Biochemist: What is the target, and where does the antibody sit on it?

Structural biologist: It is a bacterial ribosome-associated protein. The site spans helix, strand and loop residues, mixing hydrophobic side chains with polar and basic ones. All structures and binding effects here are computed predictions, not experimental measurements.

Biochemist: The target sequence is: MREFKLSTEHIELVKLLKLLRIAQTGGHAKIIVEDGEVIRNGEPEFRKRAKLVKGDVLEIMGETIKIV

The starting antibody Fv, numbered sequentially along each chain, is: VH: QVQLVQSGAEVKKPGASVKVSCKGSGYFSPFSFIHWVRQAPGQRLEWIGEILLNDRKTKYNQKFKGRVTLTVDISASTAYMELSSLRSEDTAVYYCARWELSPDDITEIWGQGTLVTVSS VL: DVVMTQSPLSLPVTPGEPASISCRSSQSLVFQYGVTTLNWYLQKPGQSPQLLIYAVSERASGVPDRFSGSGSGTDFTLKISRVEAEDVGVYYCMQFFEDQYTFGQGTKVEIK

This is the structural model for those sequences.
């Protein structure tokens, strides 16, 4: 399990995907999210601009990421 | 308009250290990377490393492992690169660049460069 | 280690004519998650580098549409459909692979 330290109140999902090099463009991030590849707290997240907060747990392409 | 202004030229002897500053004219978004890149005279661009402003996590070019340290002072909107155990082949122009991520695009802004000369 | 090789290294051009720059990687740049990080930069005389193309083919903000990027695997190309006098400088490709960024040697574009 990988941890992502968040220095703000939230981060948009698309920004996180780009920071982690899972996506390079907003269009690529949109495809990933719309395909249901992002599981947030056990449920598919379909909004690329979803505001992630501390305590969120993401499962993306076989990797688990906790927002801390 | 955001700008990056780097510290002035430096002349150093082999074995010394240099610390180059890179000051932004505006707010440093935490969802930005500061990259450092150098260019020796007549040579290609060479990546040194990056620092993510959100958590200060760094990645370094393996070539510089153990000799380079990247830091940031968010309150001063200033990033720093320190290179130790200088050699003559470290003579180069050193650039900082800010890569700011947005949902739709990537904004990339470069500093003006800092000449570091290493000579005996 | 990934080695990036550009050709040609020197490219004299006449304004109004097309230009093409090749960049070849020593390894395929197909990465985890299917992402390919291949960028093109222009360093005009006496200036810092500036981003032209990212993600193989995406133009950075403010870059004229005469610049286009393409390629996959090991072979990538930057094209300038009609060279203008302001396009002179050194062009670099850059890639990201396994947490390392690597630039090509540069291609010097100059008016002949």
């Amino acid at each position: 399990m990988r941890e992502f330290k968040l220095s703000t109140e939230h981060i948009e999902l698309v920004k996180l995907l780009k920071l982690l090099r899972i996506a390079q463009t907003g269009g690529h991030a949109k495809i990933i999210v719309e395909d249901g590849e992002v599981i947030r707290n056990g449920e598919p997240e379909f909004r690329k601009r979803a505001k992630l907060v501390k305590g969120d747990v993401l499962e993306i392409m076989g990797e688990t990421i906790k927002i801390v | 308009q955001v700008q990056l202004v780097q510290s002035g030229a430096e002349v150093k002897k082999p074995g010394a250290s240099v610390k180059v500053s890179c000051k932004g004219s505006g707010y440093f978004s935490p969802f930005s990377f500061i990259h450092w890149v150098r260019q020796a005279p007549g040579q290609r661009l060479e990546w040194i490393g990056e620092i993510l402003l959100n958590d200060r996590k760094t990645k370094y070019n393996q070539k510089f492992k153990g000799r380079v340290t990247l830091t940031v002072d968010i309150s001063a909107s200033t990033a720093y690169m320190e290179l130790s155990s200088l050699r003559s082949e470290d003579t180069a122009v050193y650039y900082c660049a800010r890569w700011e991520l947005s949902p739709d695009d990537i904004t990339e802004i470069w500093g003006q460069g800092t000449l570091v000369t290493v000579s005996s | 280690d990934v080695v990036m090789t550009q050709s040609p290294l020197s490219l004299p051009v006449t304004p109004g004519e097309p230009a093409s720059i090749s960049c070849r990687s020593s390894q395929s740049l197909v990465f985890q998650y299917g992402v390919t990080t291949l960028n093109w930069y222009l360093q005009k005389p006496g200036q810092s580098p500036q981003l032209l193309i990212y993600a193989v083919s995406e133009r950075a903000s403010g870059v004229p549409d005469r610049f286009s990027g393409s390629g996959s695997g090991t072979d990538f190309t930057l094209k300038i459909s009609r060279v203008e006098a302001e396009d002179v400088g050194v062009y670099y490709c850059m890639q990201f692979f396994e947490d390392q960024y690597t630039f090509g040697q540069g291609t010097k574009v100059e008016i002949k």

Each mutant is compared with the parent, the best design so far. What does VH P30->S / VL V35->Y / VL Y101->N do?

Structural biologist: It gives a large predicted loss. In the parent, VH P30 rests against target T8, VL V35 lies against target Q24, and VL Y101 hydrogen-bonds to target R21. The mutant cannot be placed reliably on the target, and the loss cannot be assigned to any one mutation.

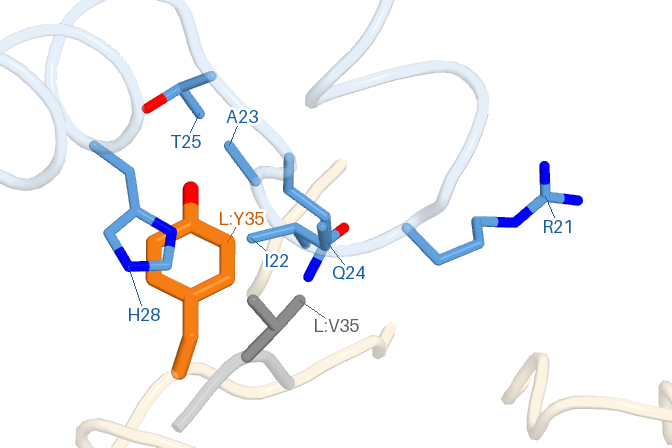
VL V35->Y is overlaid on the parent's pose near target Q24 and H28, with the old side chain gray, the new one orange and target residues blue. Each close-up shows one of several predicted models, with close polar atoms joined by dashes; the discussion ignores those that don't recur across predictions.

Biochemist: What about VH P103->L, in CDR-H3?

Structural biologist: Predicted binding is essentially unchanged. Leucine keeps proline's contacts with target K15 and R49 and trades target V14 for E12. The larger side chain seems to shift the packing without improving it, so proline stays.

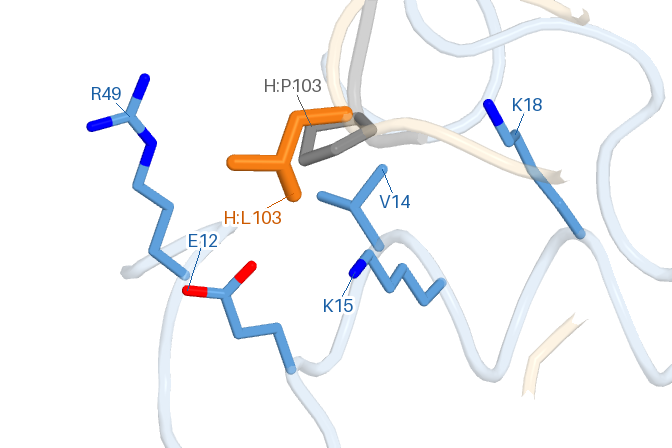
VH P103->L is shown with target E12, V14, K15 and R49.

Biochemist: And VL V35->I / VL T37->F / VL A55->G?

Structural biologist: The prediction is about level, and the parent stays. VL I35 meets target H28 instead of Q24. VL F37 gives up threonine's hydrogen bond to target Q24 but lies against target R21, A23 and Q24. The VL G55 backbone and VL N39 now hydrogen-bond to that glutamine, which may compensate.

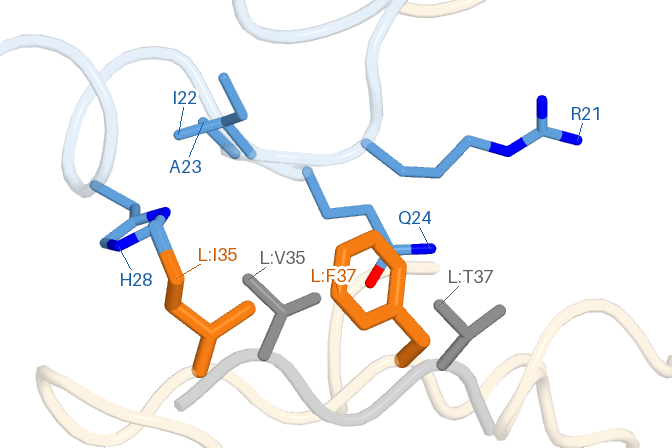
VL V35->I / VL T37->F is shown with target R21, A23, Q24 and H28.

Biochemist: What does VH P30->S do alone?

Structural biologist: Predicted binding is reduced. The parent's proline touches target T8, whereas the serine mutant has no dependable docking arrangement. Proline restricts the backbone, so it may help hold CDR-H1 in a suitable shape. It is retained.

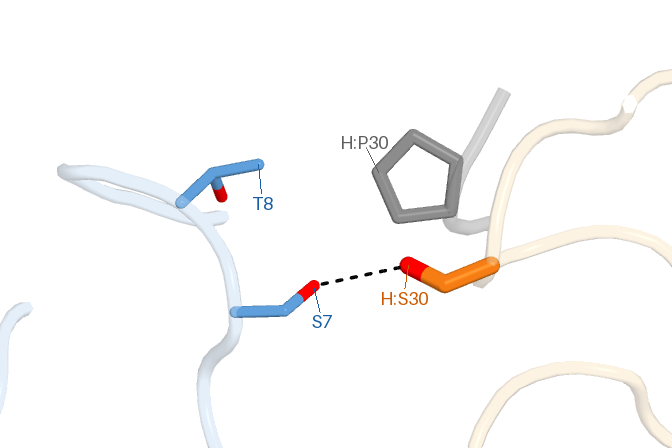
VH P30->S is shown beside target S7 and T8.

Biochemist: How does VH F31->Y / VL V35->N / VL T37->F fare?

Structural biologist: It brings a predicted gain and becomes the parent. VH Y31 keeps phenylalanine's contacts with target T8, I11 and K15, loses L6, and adds F4, S7 and L19. It also hydrogen-bonds to the backbone of target S7 and T8 and to the T8 side chain. VL N35 stays against target Q24 and adds a hydrogen bond to the target R21 backbone. VL F37 packs against target R21 and Q24 without threonine's hydrogen bond. The new polar contacts plausibly help, but the mutations share the credit.

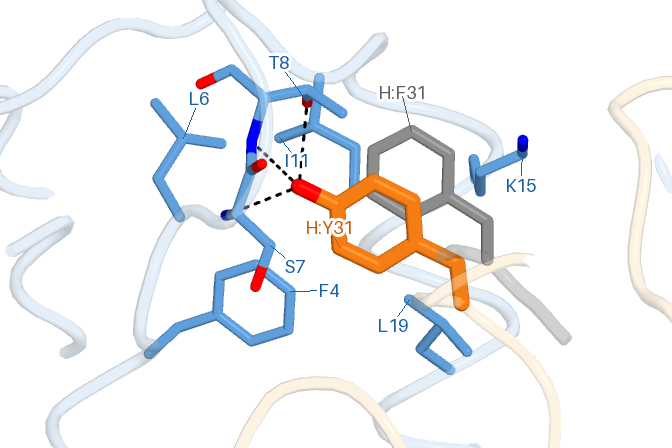
VH F31->Y is shown among target F4, S7, T8, I11, K15 and L19.

Biochemist: What happens with VL Q32->D, in CDR-L1?

Structural biologist: Predicted binding hardly moves. Glutamine only grazes target M61, and aspartate makes no lasting contact, suggesting that this side chain contributes little. The mutation is not kept.

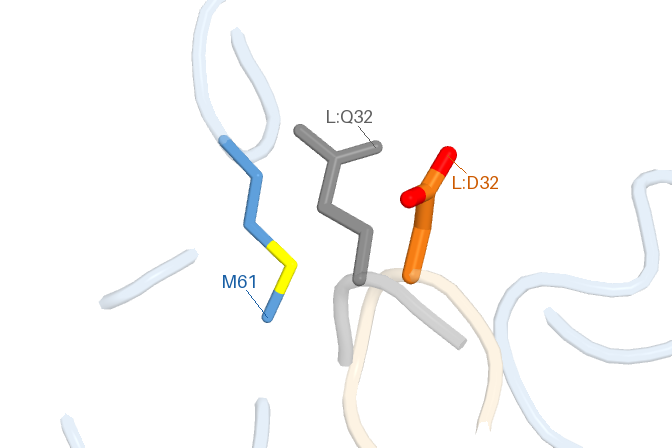
VL Q32->D is shown with target M61.

Biochemist: And VH Y31->V?

Structural biologist: The predicted loss is large, so tyrosine stays. No reliable bound arrangement emerges for the mutant. Valine is probably too short to span the surface from target F4 to L19, and its side chain cannot form hydrogen bonds.

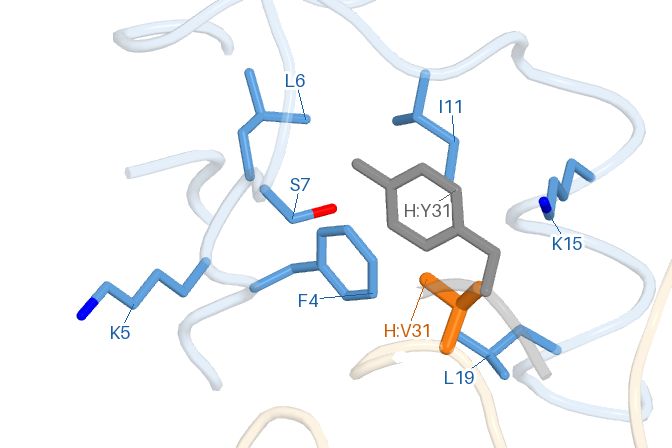
VH Y31->V is shown with target F4, S7, I11, K15 and L19.

Biochemist: What about the framework mutation VL Y54->L?

Structural biologist: It is roughly neutral for predicted binding and is not carried forward. Tyrosine leans on target T25, while leucine merely brushes target Q24. That ring contact appears dispensable.

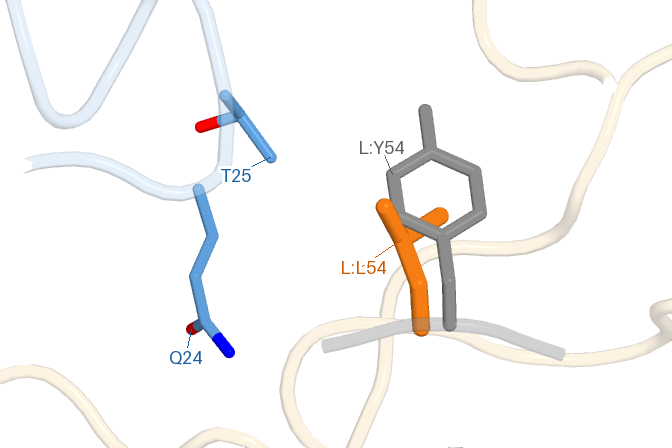
VL Y54->L is shown beside target Q24 and T25.

Biochemist: How does VH Y31->I compare with the parent?

Structural biologist: Predicted binding is reduced. Of tyrosine's partners, isoleucine keeps only target K15, and the hydrogen bonds disappear. New contacts from VH L52 to target L19 and VH N54 to target F4 apparently fall short of compensating. As with valine, a branched aliphatic group seems a poor substitute for the ring, which stays.

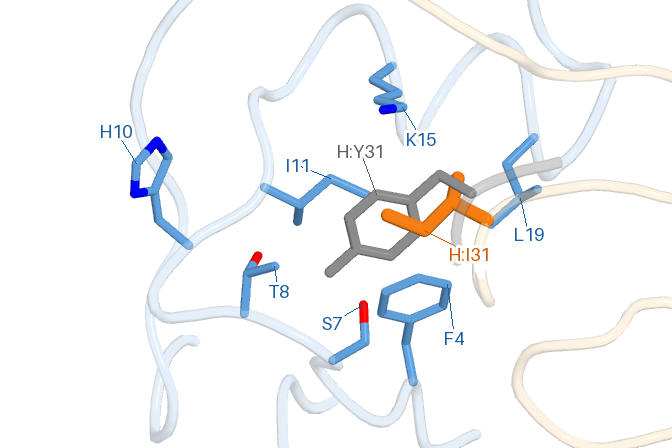
VH Y31->I is shown with target F4, S7, T8, I11, K15 and L19.

Biochemist: What does VL F31->N do?

Structural biologist: Predicted binding is improved, making this the new parent. Phenylalanine has no stable target contact at this CDR-L1 position, but asparagine hydrogen-bonds to the target R21 backbone. VL D99 gains a salt bridge to that arginine, and VL N35 gains contact with target A23 and a bond to the target Q24 backbone. VH K59 also no longer sits near the like-charged target R21. Some packing goes, from VH F33 on target R21 and VL N35 on target H28, but the small amide seems to allow a better polar network.

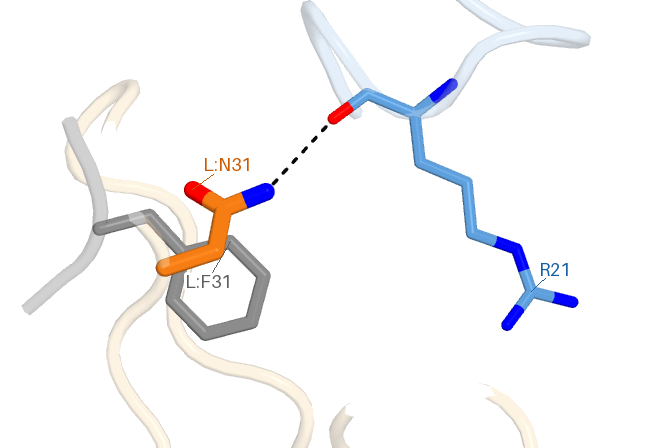
VL F31->N is shown with target R21.

Biochemist: And VH P30->S / VH S102->E / VH P103->M?

Structural biologist: That is a predicted loss, and the parent stands. VH S30 hydrogen-bonds to target S7, where proline packs. VH E102 preserves the backbone bond to target K18. VH M103 keeps target V14 and R49, adding E12 and a backbone bond to K18. However, VH Y31 loses its bond to the target T8 backbone, and the VH N54 backbone loses its bond to target S7. Those losses may outweigh the additions, though the contacts do not settle it.

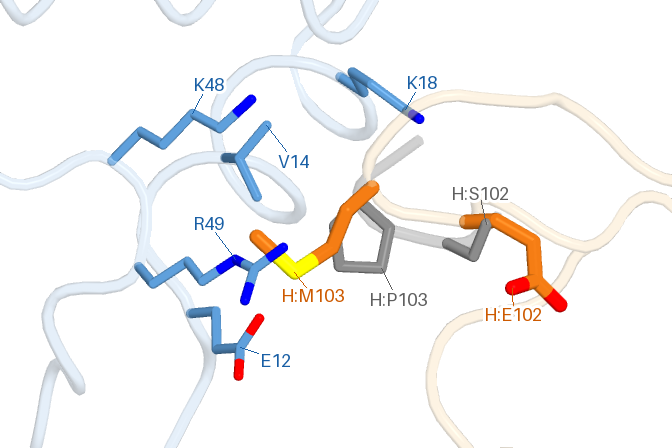
VH S102->E / VH P103->M is shown with target E12, V14, K18 and R49.

Biochemist: What comes of VH D55->S / VH P103->A / VL N35->D?

Structural biologist: Predicted binding is greatly reduced, with no trustworthy placement, so none is kept. In the parent, VH D55 skims target K5 and VH P103 meets target V14 and R49. VL N35 hydrogen-bonds to target H28 and the backbone of target R21, I22 and Q24. Aspartate lacks asparagine's side-chain donor and could repel backbone carbonyls, but its effect is not isolated.

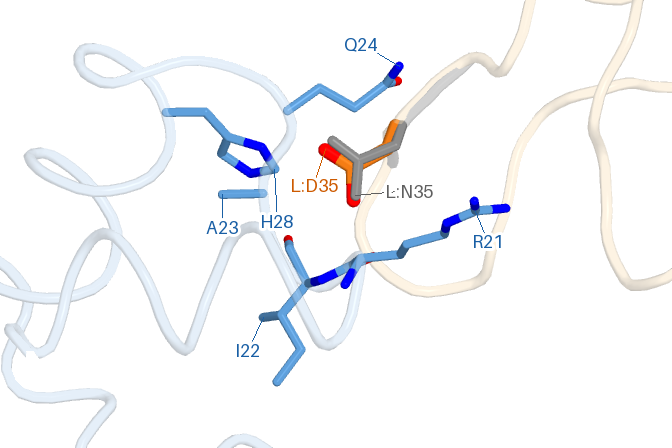
VL N35->D is overlaid on the parent's pose near target R21, I22, Q24 and H28.

Biochemist: How about VH Y31->M / VH P103->W / VL N35->T?

Structural biologist: A predicted loss leaves the parent in place. VH M31 retains only target I11 and K15, without hydrogen bonds. Despite its bulk, VH W103 makes just glancing contacts, even with proline's partners, target V14 and R49. VL T35 still bonds to target H28 and the I22 backbone, but not to R21 or Q24. A salt bridge from VH D104 to target K48 also goes. Any of these could contribute.

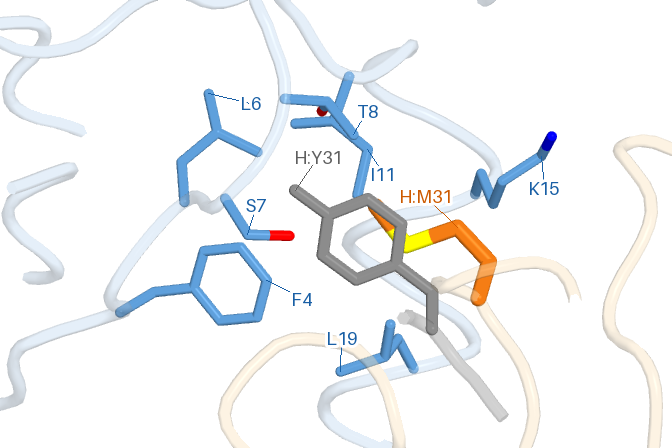
VH Y31->M is shown with target F4, S7, T8, I11, K15 and L19.

Biochemist: What about VH L52->F, in CDR-H2?

Structural biologist: It yields a predicted gain and is carried forward. Leucine scarcely reaches target L19, whereas phenylalanine sits against both target F4 and L19, which VH Y31 also contacts. Fuller coverage of this hydrophobic patch seems to outweigh losing the VH E50 salt bridge to target R21 and the VH N54 backbone bond to target S7.

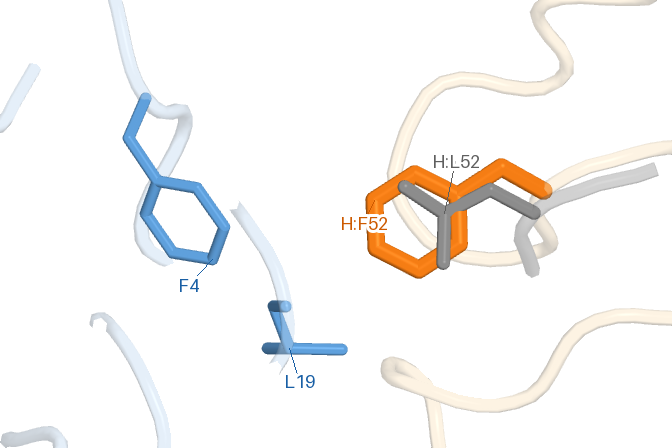
VH L52->F is shown with target F4 and L19.

Biochemist: And VH F33->Y?

Structural biologist: Predicted binding is about the same, so phenylalanine stays. Tyrosine keeps the contact with target L19, bonds to its backbone and touches target R21, and the VH E50 salt bridge returns. But VH P30 loses target S7, and VH Y31 loses its packing and backbone bond with target T8. Gains in one part of CDR-H1 appear offset in another.

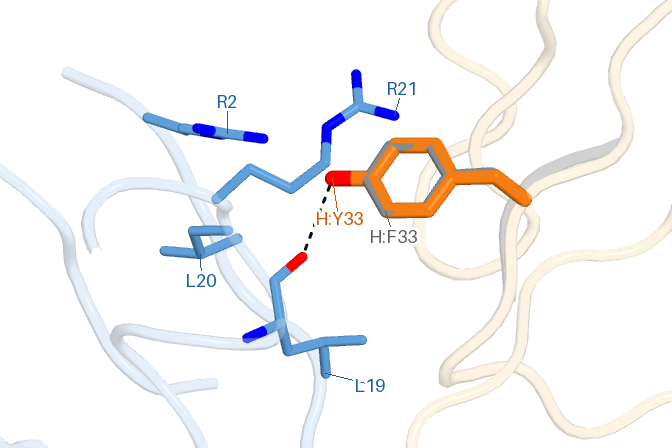
VH F33->Y is shown near target L19, L20 and R21, with the parent overlaid on the mutant's pose.

Biochemist: What does VH D55->S / VL N35->V / VL A55->G do?

Structural biologist: It causes a large predicted loss and is set aside. Neither residue at VH 55 holds a target contact. VL V35 still lies against target A23 and Q24 but makes none of asparagine's hydrogen bonds. VL G55 retains little of alanine's contact with target Q24, VL F37 loses that glutamine, and VH F33 loses target L19. The missing amide is a plausible cause, though glycine may contribute.

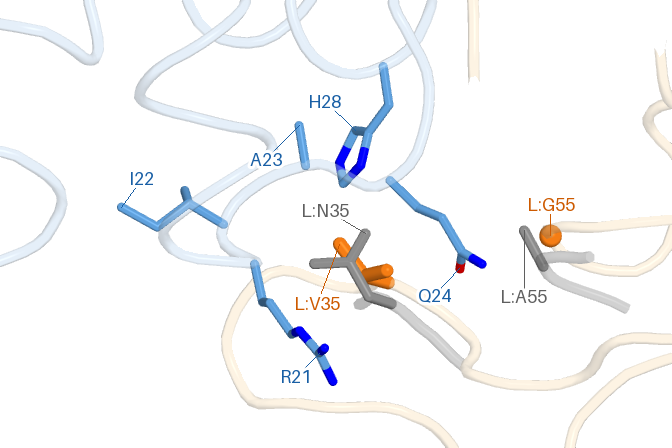
VL N35->V / VL A55->G is shown with target R21, I22, A23, Q24 and H28.

Biochemist: How does VH F52->M fare?

Structural biologist: Predicted binding is reduced, and phenylalanine remains. Methionine loses target F4 and only brushes target L19, much like leucine. Hydrophobicity alone seems insufficient, and the broad ring probably bridges the two residues better.

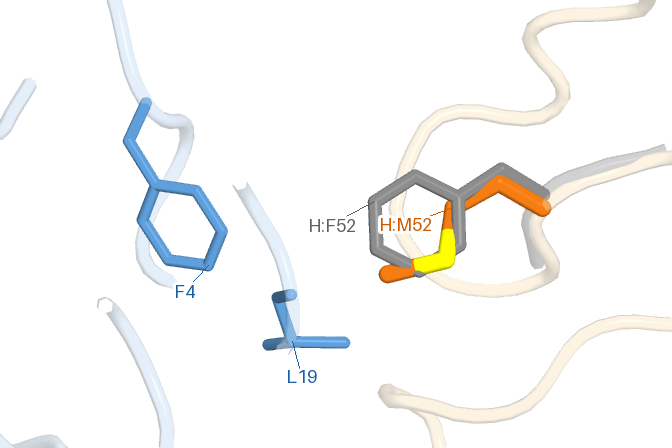
VH F52->M is shown with target F4 and L19.

Biochemist: Which design is best overall?

Structural biologist: The one carrying VH F31->Y / VH L52->F / VL F31->N / VL V35->N / VL T37->F. It shows a large predicted gain over the start, with a confidently modelled interface.

Its sequence is: VH: QVQLVQSGAEVKKPGASVKVSCKGSGYFSPYSFIHWVRQAPGQRLEWIGEIFLNDRKTKYNQKFKGRVTLTVDISASTAYMELSSLRSEDTAVYYCARWELSPDDITEIWGQGTLVTVSS VL: DVVMTQSPLSLPVTPGEPASISCRSSQSLVNQYGNTFLNWYLQKPGQSPQLLIYAVSERASGVPDRFSGSGSGTDFTLKISRVEAEDVGVYYCMQFFEDQYTFGQGTKVEIK

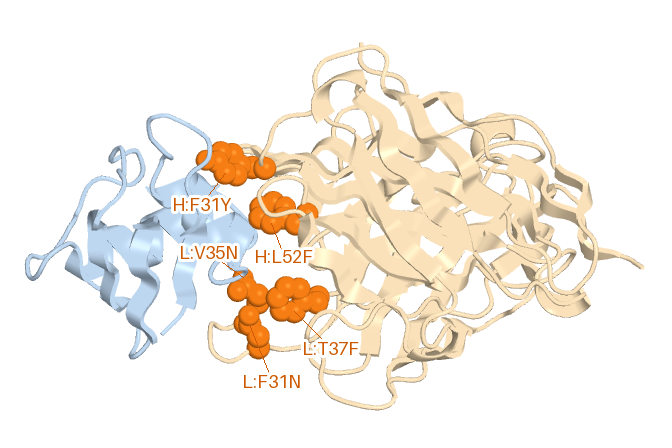
The whole complex shows the target in pale blue and the binder in pale orange, with side chains that differ from the start as orange spheres.

Biochemist: What does this target want from a binder?

Structural biologist: The predictions favor aromatic rings over target F4 and L19: phenylalanine at VH 52, and tyrosine at VH 31, which also hydrogen-bonds to target S7 and T8. Along the target loop from R21 to Q24, they favor small, neutral amides that bond to the backbone. Asparagine at VL 31 is supported by a single mutation, and at VL 35 only by combined ones. VL F37, F96, D99 and Y101 surround target R21 with packing, a salt bridge and hydrogen bonds, while the CDR-H3 backbone engages target K18.

They disfavor aliphatic replacements for the rings at VH 31 and 52, serine in place of VH P30, and the combinations that remove VL N35. VL Q32->D, VL Y54->L, VH P103->L and VH F33->Y are tolerated without predicted benefit. Added contacts seem to help only when they outweigh what they disturb nearby.